Target, a VOC domain-containing protein from Solirubrobacterales: MTQTVFPCLTFSDAKASFDWLERALGAERLAVYEDEEGGVVHAELRIGNSTIMAGDERAGSRATPPGVSVVYVVVDDADAAYERARAAGAEVTEPVDQDYGSRDITVTDLDGNRWSLGTYRGAGEADG

Starting binder, a nanobody (VHH): EVQLVESGGGLVQAGGSLRLSCVASGIISGLYPMAWYRQPPGNERDWVATIGFFGTSYADSVKGRFTVSRDNAKNTLYLQMNSLEPEDTATYYCWDYYRKIWGQGTLVTVSS

Backbone model:
């Protein structure tokens, strides 16, 4: 299935945040475009089976400001995700079983965005 | 095969203004950034300004005097140049970061 919804986030220091996302969440840089001063003007990163779009914070941005985003990411194994984030030194909550059948963690990135990683796969995964 | 064509260049006296346009022959995404560069006579091509979904940025030498904008419905990038100085004399090029293509350039000459 081809992705049709792409989150667009800004970071106060995009390159540092990309390093963090790779270490803590296993993100992969797919494309990074920089201006002459090394600022990120556009980037695309894979997280799981989906892509986010990102850049450094700038005047006139149409993307969400740094630190205000919450992103839910489906993972197969929340305990493994916890160990990865913890080993990377990230601020992460311990795994919790939720009443709605999800085992979740929350990881806080360098700007304060919250990344909720959980085993609940959404309503669209219902039997079809 | 998208092409970029700049226009609006010309001769102007110091202190004057010009508005440059860069028209693409195909659809310009509002997502990917585009930029203006300039090449002074006998010199290398220098960055001027960038615009994209994540905002705008300017070279220090043009901040407060130049404004980049774009009209995605018209596949057009603009550069409004105010308070022009002789050192702004150059051939101005637009750049598409995604397609990695340049326009043909438009010459701006600022007389003292």
């Amino acid at each position: 299935m081809t992705q049709t919804v792409f989150p667009c986030l800004t970071f106060s220091d995009a390159k540092a945040s990309f390093d963090w996302l790779e270490r803590a969440l296993g993100a992969e840089r797919l494309a990074v475009y920089e201006d002459e001063e090394g600022g990120v003007v556009h980037a695309e990163l894979r997280i799981g089976n989906s892509t986010i779009m990102a850049g450094d914070e700038r005047a006139g941005s149409r993307a969400t400001p740094p630190g205000v985003s919450v992103v839910y990411v489906v993972v197969d194994d929340a305990d493994a995700a916890y160990e990865r984030a913890r080993a990377a030194g990230a601020e992460v909550t311990e795994p919790v079983d939720q009443d709605y059948g999800s085992r979740d963690i929350t990881v806080t990135d360098l700007d304060g965005n919250r990344w909720s990683l959980g085993t609940y796969r959404g309503a669209g995964e219902a039997d079809g | 095969e998208v092409q970029l064509v700049e226009s609006g260049g010309g001769l102007v006296q110091a202190g004057g203004s010009l508005r440059l346009s860069c028209v693409a022959s195909g659809i310009i995404s509002g997502l990917y950034p585009m930029a203006w560069y300039r090449q002074p006579p006998g010199n290398e091509r220098d960055w001027v300004a960038t615009i994209g979904f994540f905002g705008t940025s300017y070279a220090d030498s043009v901040k407060g005097r130049f404004t980049v904008s774009r009209d995605n419905a018209k596949n057009t990038l603009y550069l409004q140049m105010n308070s022009l100085e002789p050192e702004d004399t150059a051939t101005y090029y637009c750049w598409d970061y995604y397609r990695k293509i340049w326009g043909q350039g438009t010459l701006v000459t600022v007389s003292s």

The site comprises target strand residues C8 to T10, Y33, E34, V41, H42, E44 and M53 to D56, plus loop residues D35 to E37 and R58 to A63. Numbering is sequential along each chain, not an antibody scheme. All structures and binding outcomes here come from computational prediction, not measurement. Each variant is built on and compared with the reference, the best design so far.

Is predicted binding diminished in the F54H variant, altered in CDR2?

Result: Yes, diminished. Binder F54 nestles among target C8, T10, H42, M53, A54, G55 and A63, whereas the histidine variant cannot be placed reliably on the target. A smaller, polar ring probably suits this largely nonpolar pocket poorly. F54 stays.

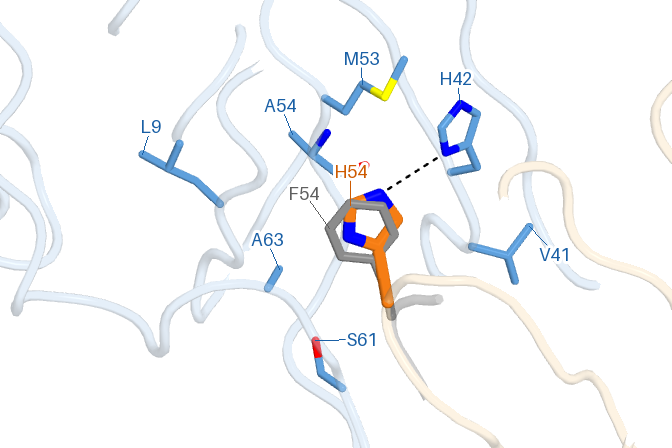
F54H near target H42, M53, A54 and A63, with the old side chain gray, the new one orange and target residues blue. The close-ups each come from a single predicted structure, whose polar contacts are dashed; some don't hold up in repeat predictions, and the text doesn't count them.

Would ordering T56Y, in CDR2, give me a better binder than I have now?

Result: Yes, a better binder is predicted. Tyrosine keeps threonine's backbone hydrogen bond to target A59 and also lies against target A59 and G60. Such small residues leave the loop backbone exposed, which plausibly suits a flat ring. T56Y joins the reference.

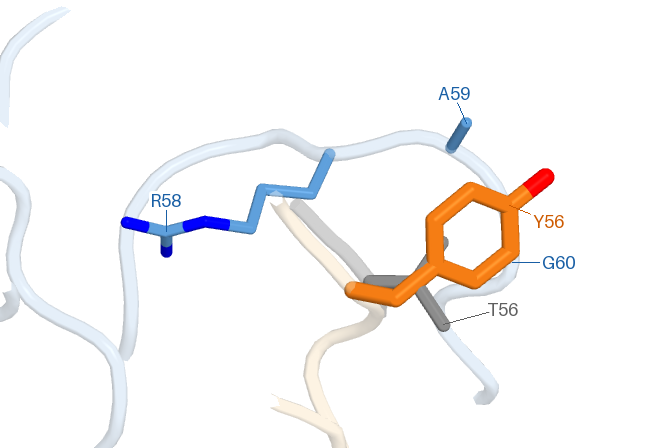
T56Y beside target R58, A59 and G60.

What impact does G52S, in CDR2, have on binding strength?

Result: Predicted strength increases. Glycine has no lasting target contact, while serine hydrogen-bonds to the backbone of target V41, the likely source of the gain. Nearby, binder P33 gains contact with target Y33, and binder Y97 leaves target V41. G52S is carried forward.

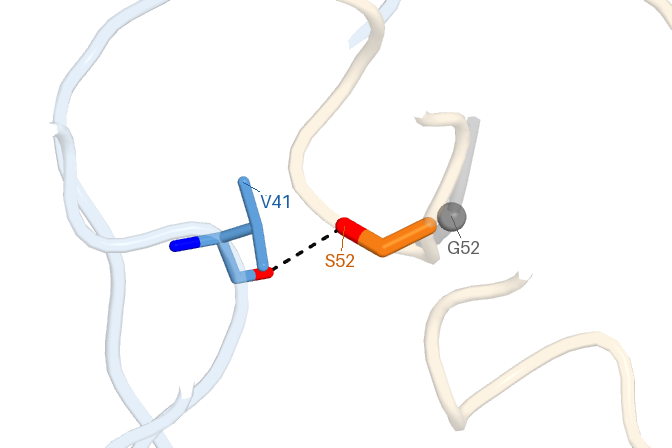
G52S beside target V41.

Would a variant with Y32N in CDR1 and F53W in CDR2 bind more weakly than the reference, or more strongly?

Result: More weakly, the prediction suggests. Binder Y32 rests against target Y33 and H42 and hydrogen-bonds to E44; the shorter asparagine holds none of these. Tryptophan keeps the contacts of F53 with target C8, R62 and A63. Binder Y98 gains contacts with target Y33 and H42, yet the variant still falls short. Lost packing at 32 is a plausible cause, but neither substitution is tested alone. Both are dropped.

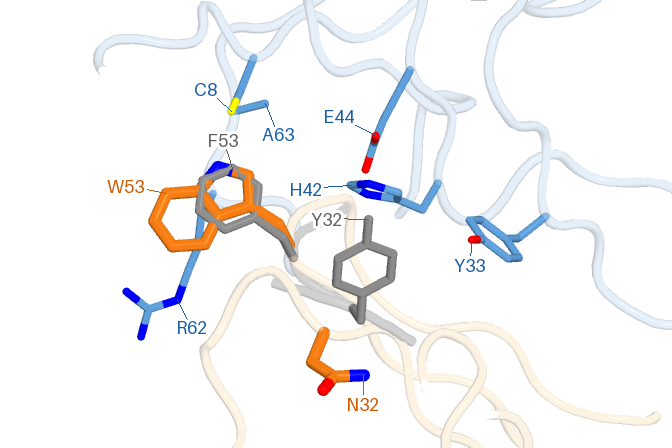
Y32N and F53W with target C8, Y33, H42, E44, R62 and A63.

Can you tell me whether Y98L, in CDR3, improves or worsens binding?

Result: Neither; it looks neutral in the prediction. Tyrosine and leucine both only graze target Y33, so there is probably little to gain or lose. The reference keeps Y98.

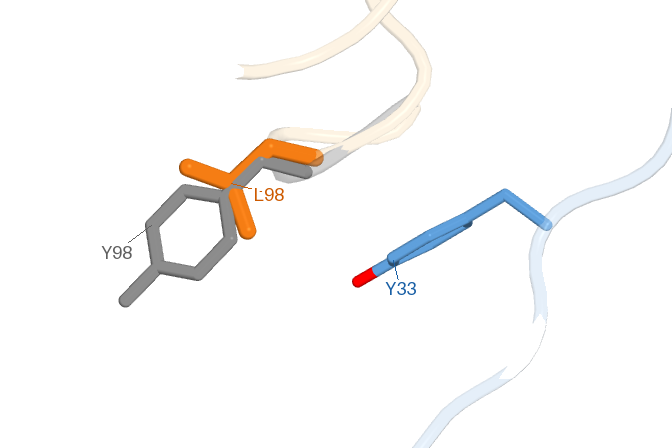
Y98L beside target Y33.

With Y32W in CDR1 and F53H in CDR2, does the binder become less sticky toward the target?

Result: Yes, it is predicted to be far less sticky. Tryptophan still meets target Y33 and H42 but loses tyrosine's hydrogen bond to E44. Histidine preserves the contacts of F53 with target C8, R62 and A63. These modest changes do not explain so large a drop. Extra bulk at 32 or polarity at 53 could contribute, but the effects cannot be separated. Neither substitution is kept.

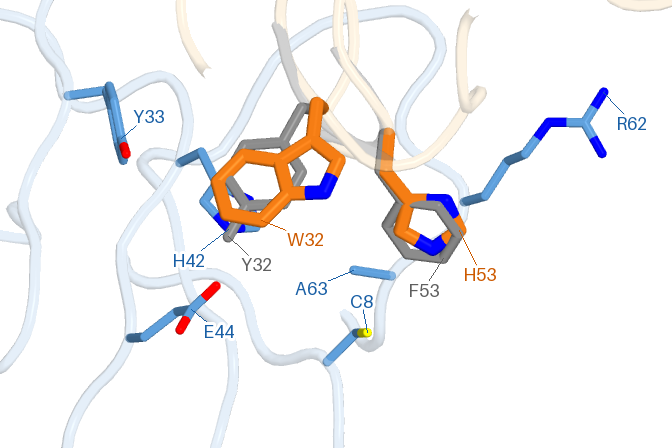
Y32W and F53H with target C8, Y33, H42, E44, R62 and A63.

Is predicted binding diminished when CDR2 carries F53I?

Result: Yes, diminished. Isoleucine retains the contact with target C8 and the backbone hydrogen bond to R62, but no longer packs against R62 or A63. The branched side chain seems unable to span the surface that phenylalanine covers. F53 remains.

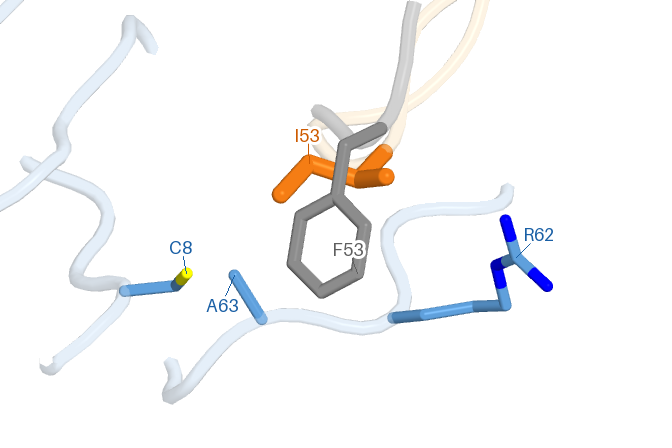
F53I beside target C8, R62 and A63.

Would ordering S52I, in CDR2, get me a better binder?

Result: No, a far worse one is predicted. Serine's hydrogen bond to the backbone of target V41 is impossible for an isoleucine side chain, and no dependable binding arrangement emerges. Since the starting glycine also lacks that bond yet docks, crowding is probably part of the problem. S52 stays.

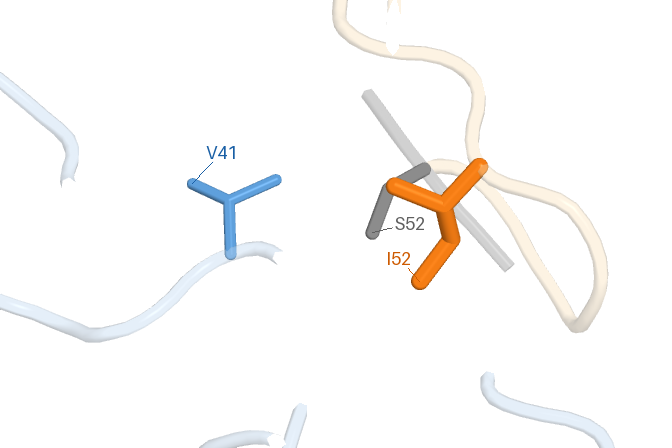
S52I beside target V41.

What is the impact of Y97M, in CDR3, on binding strength?

Result: Predicted strength is essentially unaffected. Methionine lies against target Y33 as tyrosine does, although binder Y37 loses its packing with target E36. A flexible nonpolar chain can apparently stand in for the ring. With no gain, the reference keeps Y97.

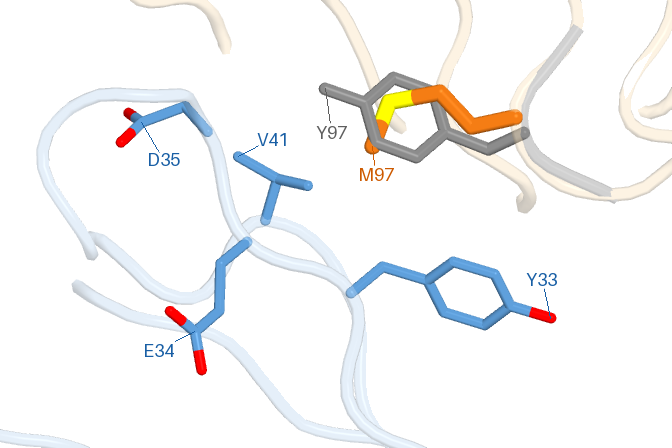
Y97M near target Y33, E34, D35 and V41.

Would combining L31G in CDR1 with G55A in CDR2 make binding weaker or stronger?

Result: Much weaker, according to the prediction. Binder L31 sits against target H42 and M53, whereas glycine only brushes H42. Binder G55 skims the target loop from R58 to S61; alanine presses against target V41 and R58, and neighboring binder Y56 loses its hydrogen bond and packing with target A59. A vacated nonpolar patch, a displaced loop or both could be responsible. The pair is discarded.

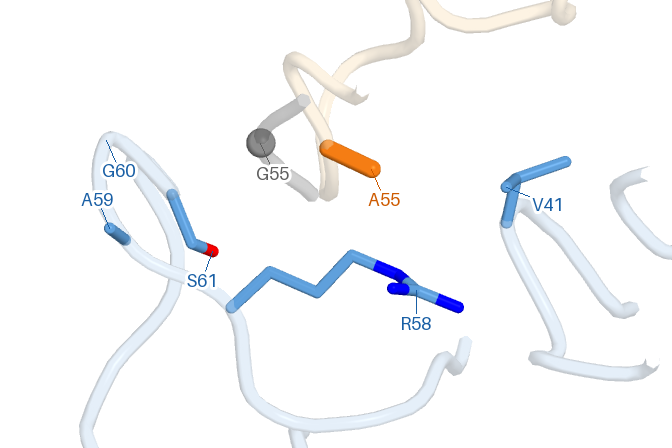
G55A near target V41 and R58 to S61.

Does Y97R, in CDR3, improve or worsen binding?

Result: It worsens predicted binding. Arginine keeps tyrosine's contact with target Y33 and adds a hydrogen bond to the backbone of E34. Binder Y37 loses packing with target E36, but that also happens in the neutral methionine variant, so the contacts leave the decline unexplained. Partly burying a charge may be costly. Y97 is retained.

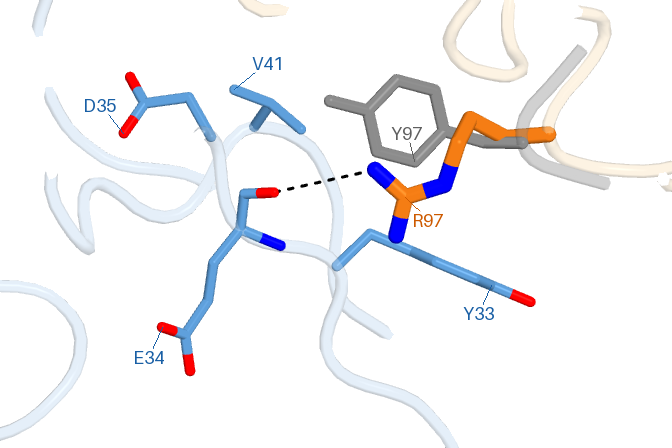
Y97R near target Y33, E34, D35 and V41.

With S57H, in CDR2, does the binder become less sticky?

Result: Yes, less sticky in the prediction. Serine hydrogen-bonds to target D35; histidine instead bonds to target E37 and leans on R58. Binder W47 also loses touch with target D35, and binder P33 with target Y33, while binder F54 gains target L9. The larger side chain may unsettle the fit around D35. S57 stays.

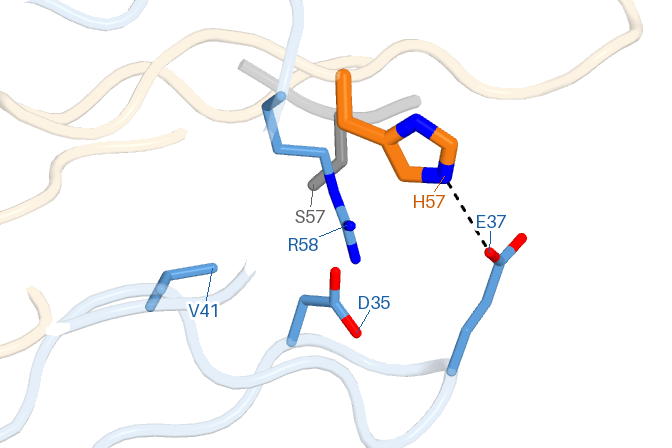
S57H near target D35, E37, V41 and R58.

Is predicted binding diminished in the variant with L31I and Y32L, both in CDR1?

Result: No, it is about the same. Isoleucine at 31 keeps target M53 but gives up H42. Leucine at 32 keeps target H42 but gives up Y33 and the hydrogen bond to E44. That bond therefore seems dispensable, at least in this pairing, where both side chains still offer nonpolar packing. The reference is unchanged.

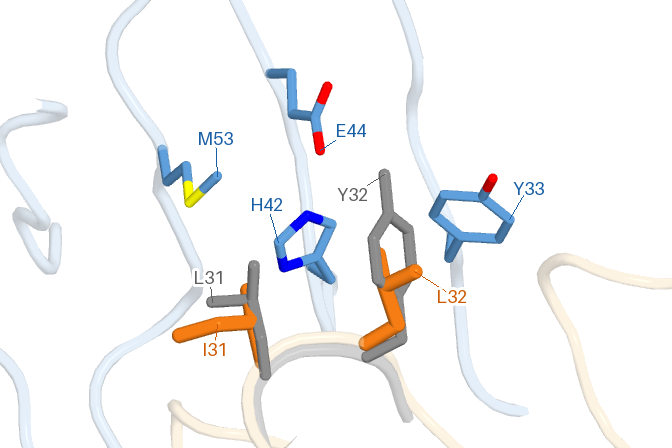
L31I and Y32L with target Y33, H42, E44 and M53.

Would ordering Y97P, in CDR3, give me a better binder?

Result: No, a worse binder is expected. Proline still contacts target Y33, and the backbone of binder L31 gains a hydrogen bond to target H42, so the contacts offer no explanation. Proline's rigid backbone may strain CDR3. The substitution is dropped.

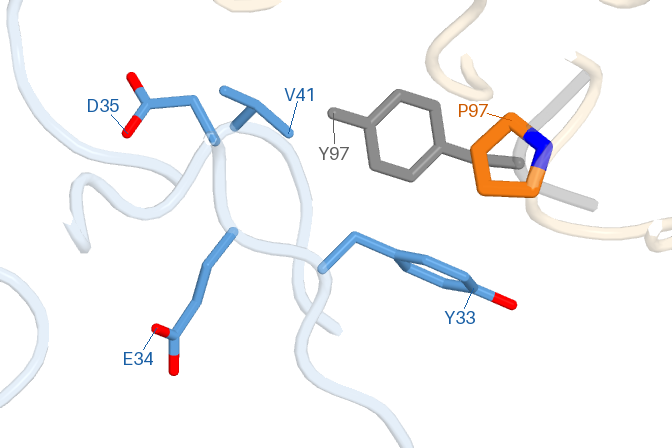
Y97P near target Y33, E34, D35 and V41.

What impact do L31F in CDR1 and A59G in CDR2 together have on binding strength?

Result: Predicted strength increases. Phenylalanine keeps leucine's contact with target M53 and trades H42 for C8, placing a ring against two sulfur-containing side chains, often a favorable pairing. Binder A59 only grazes target E37, and glycine makes no lasting contact. The ring is a plausible explanation, but neither substitution is isolated. Both enter the reference.

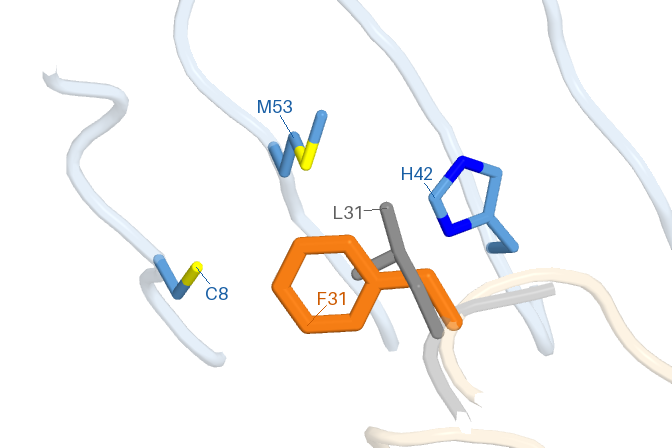
L31F beside target C8, H42 and M53.

Would the G55Q variant, altered in CDR2, bind more weakly than the reference, or more strongly?

Result: Far more weakly, by prediction. Where glycine only skims the target loop, glutamine hydrogen-bonds to target R58 and the backbones of V40 and D56, and touches V41 and R58. However, binder F53 loses its backbone bond and packing with target R62, and binder Y56 loses its backbone bond to target A59, though it gains a bond to R62. The A59 bond also disappears in the variant containing G55A, suggesting that a side chain here pries the two loops out of register. G55 stays.

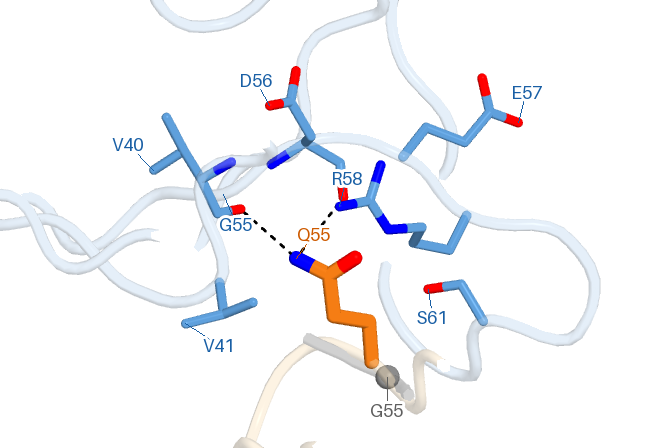
G55Q near target V40, V41, D56 and R58.

The best design carries L31F, G52S, T56Y and A59G, and is predicted to bind far better than the start, with a confidently modelled interface.

Final sequence: EVQLVESGGGLVQAGGSLRLSCVASGIISGFYPMAWYRQPPGNERDWVATISFFGYSYGDSVKGRFTVSRDNAKNTLYLQMNSLEPEDTATYYCWDYYRKIWGQGTLVTVSS

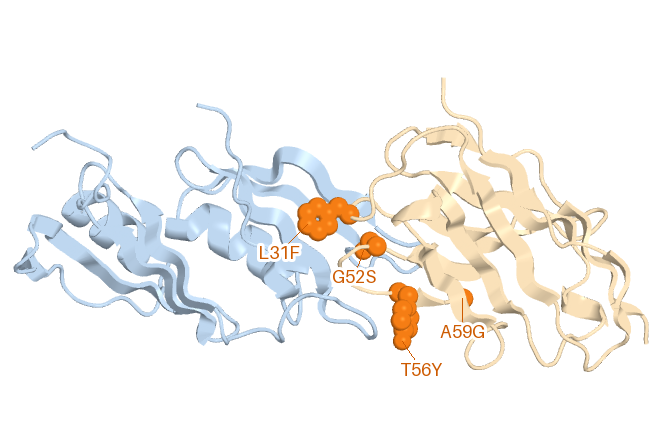
The final complex, with the target pale blue, the binder pale orange and side chains that differ from the start as orange spheres.

Against this target, the predictions favor an interface centered on CDR2. They favor phenylalanine at binder 54 in the pocket around target C8, H42 and M53, phenylalanine at 53 against target C8, R62 and A63, and tyrosine at 56 over target A59 and G60. Small residues complete the fit: serine at 52 bonding to the target V41 backbone, serine at 57 bonding to target D35, and glycine at 55, which appears to let binder 53 and 56 keep their backbone bonds to the target loop.

In CDR1, the predictions favor a sizeable nonpolar residue at 31 against target M53, best seen as phenylalanine alongside A59G, and tyrosine at 32, or leucine when paired with I31. In CDR3, tyrosine or methionine serves at 97 against target Y33, while 98 accepts leucine as readily as tyrosine. They disfavor histidine at 54, isoleucine at 53, bulk at 52, 55 or 57, and arginine or proline at 97. Added contacts are a poor guide when they come at the expense of the backbone pairing between binder and target.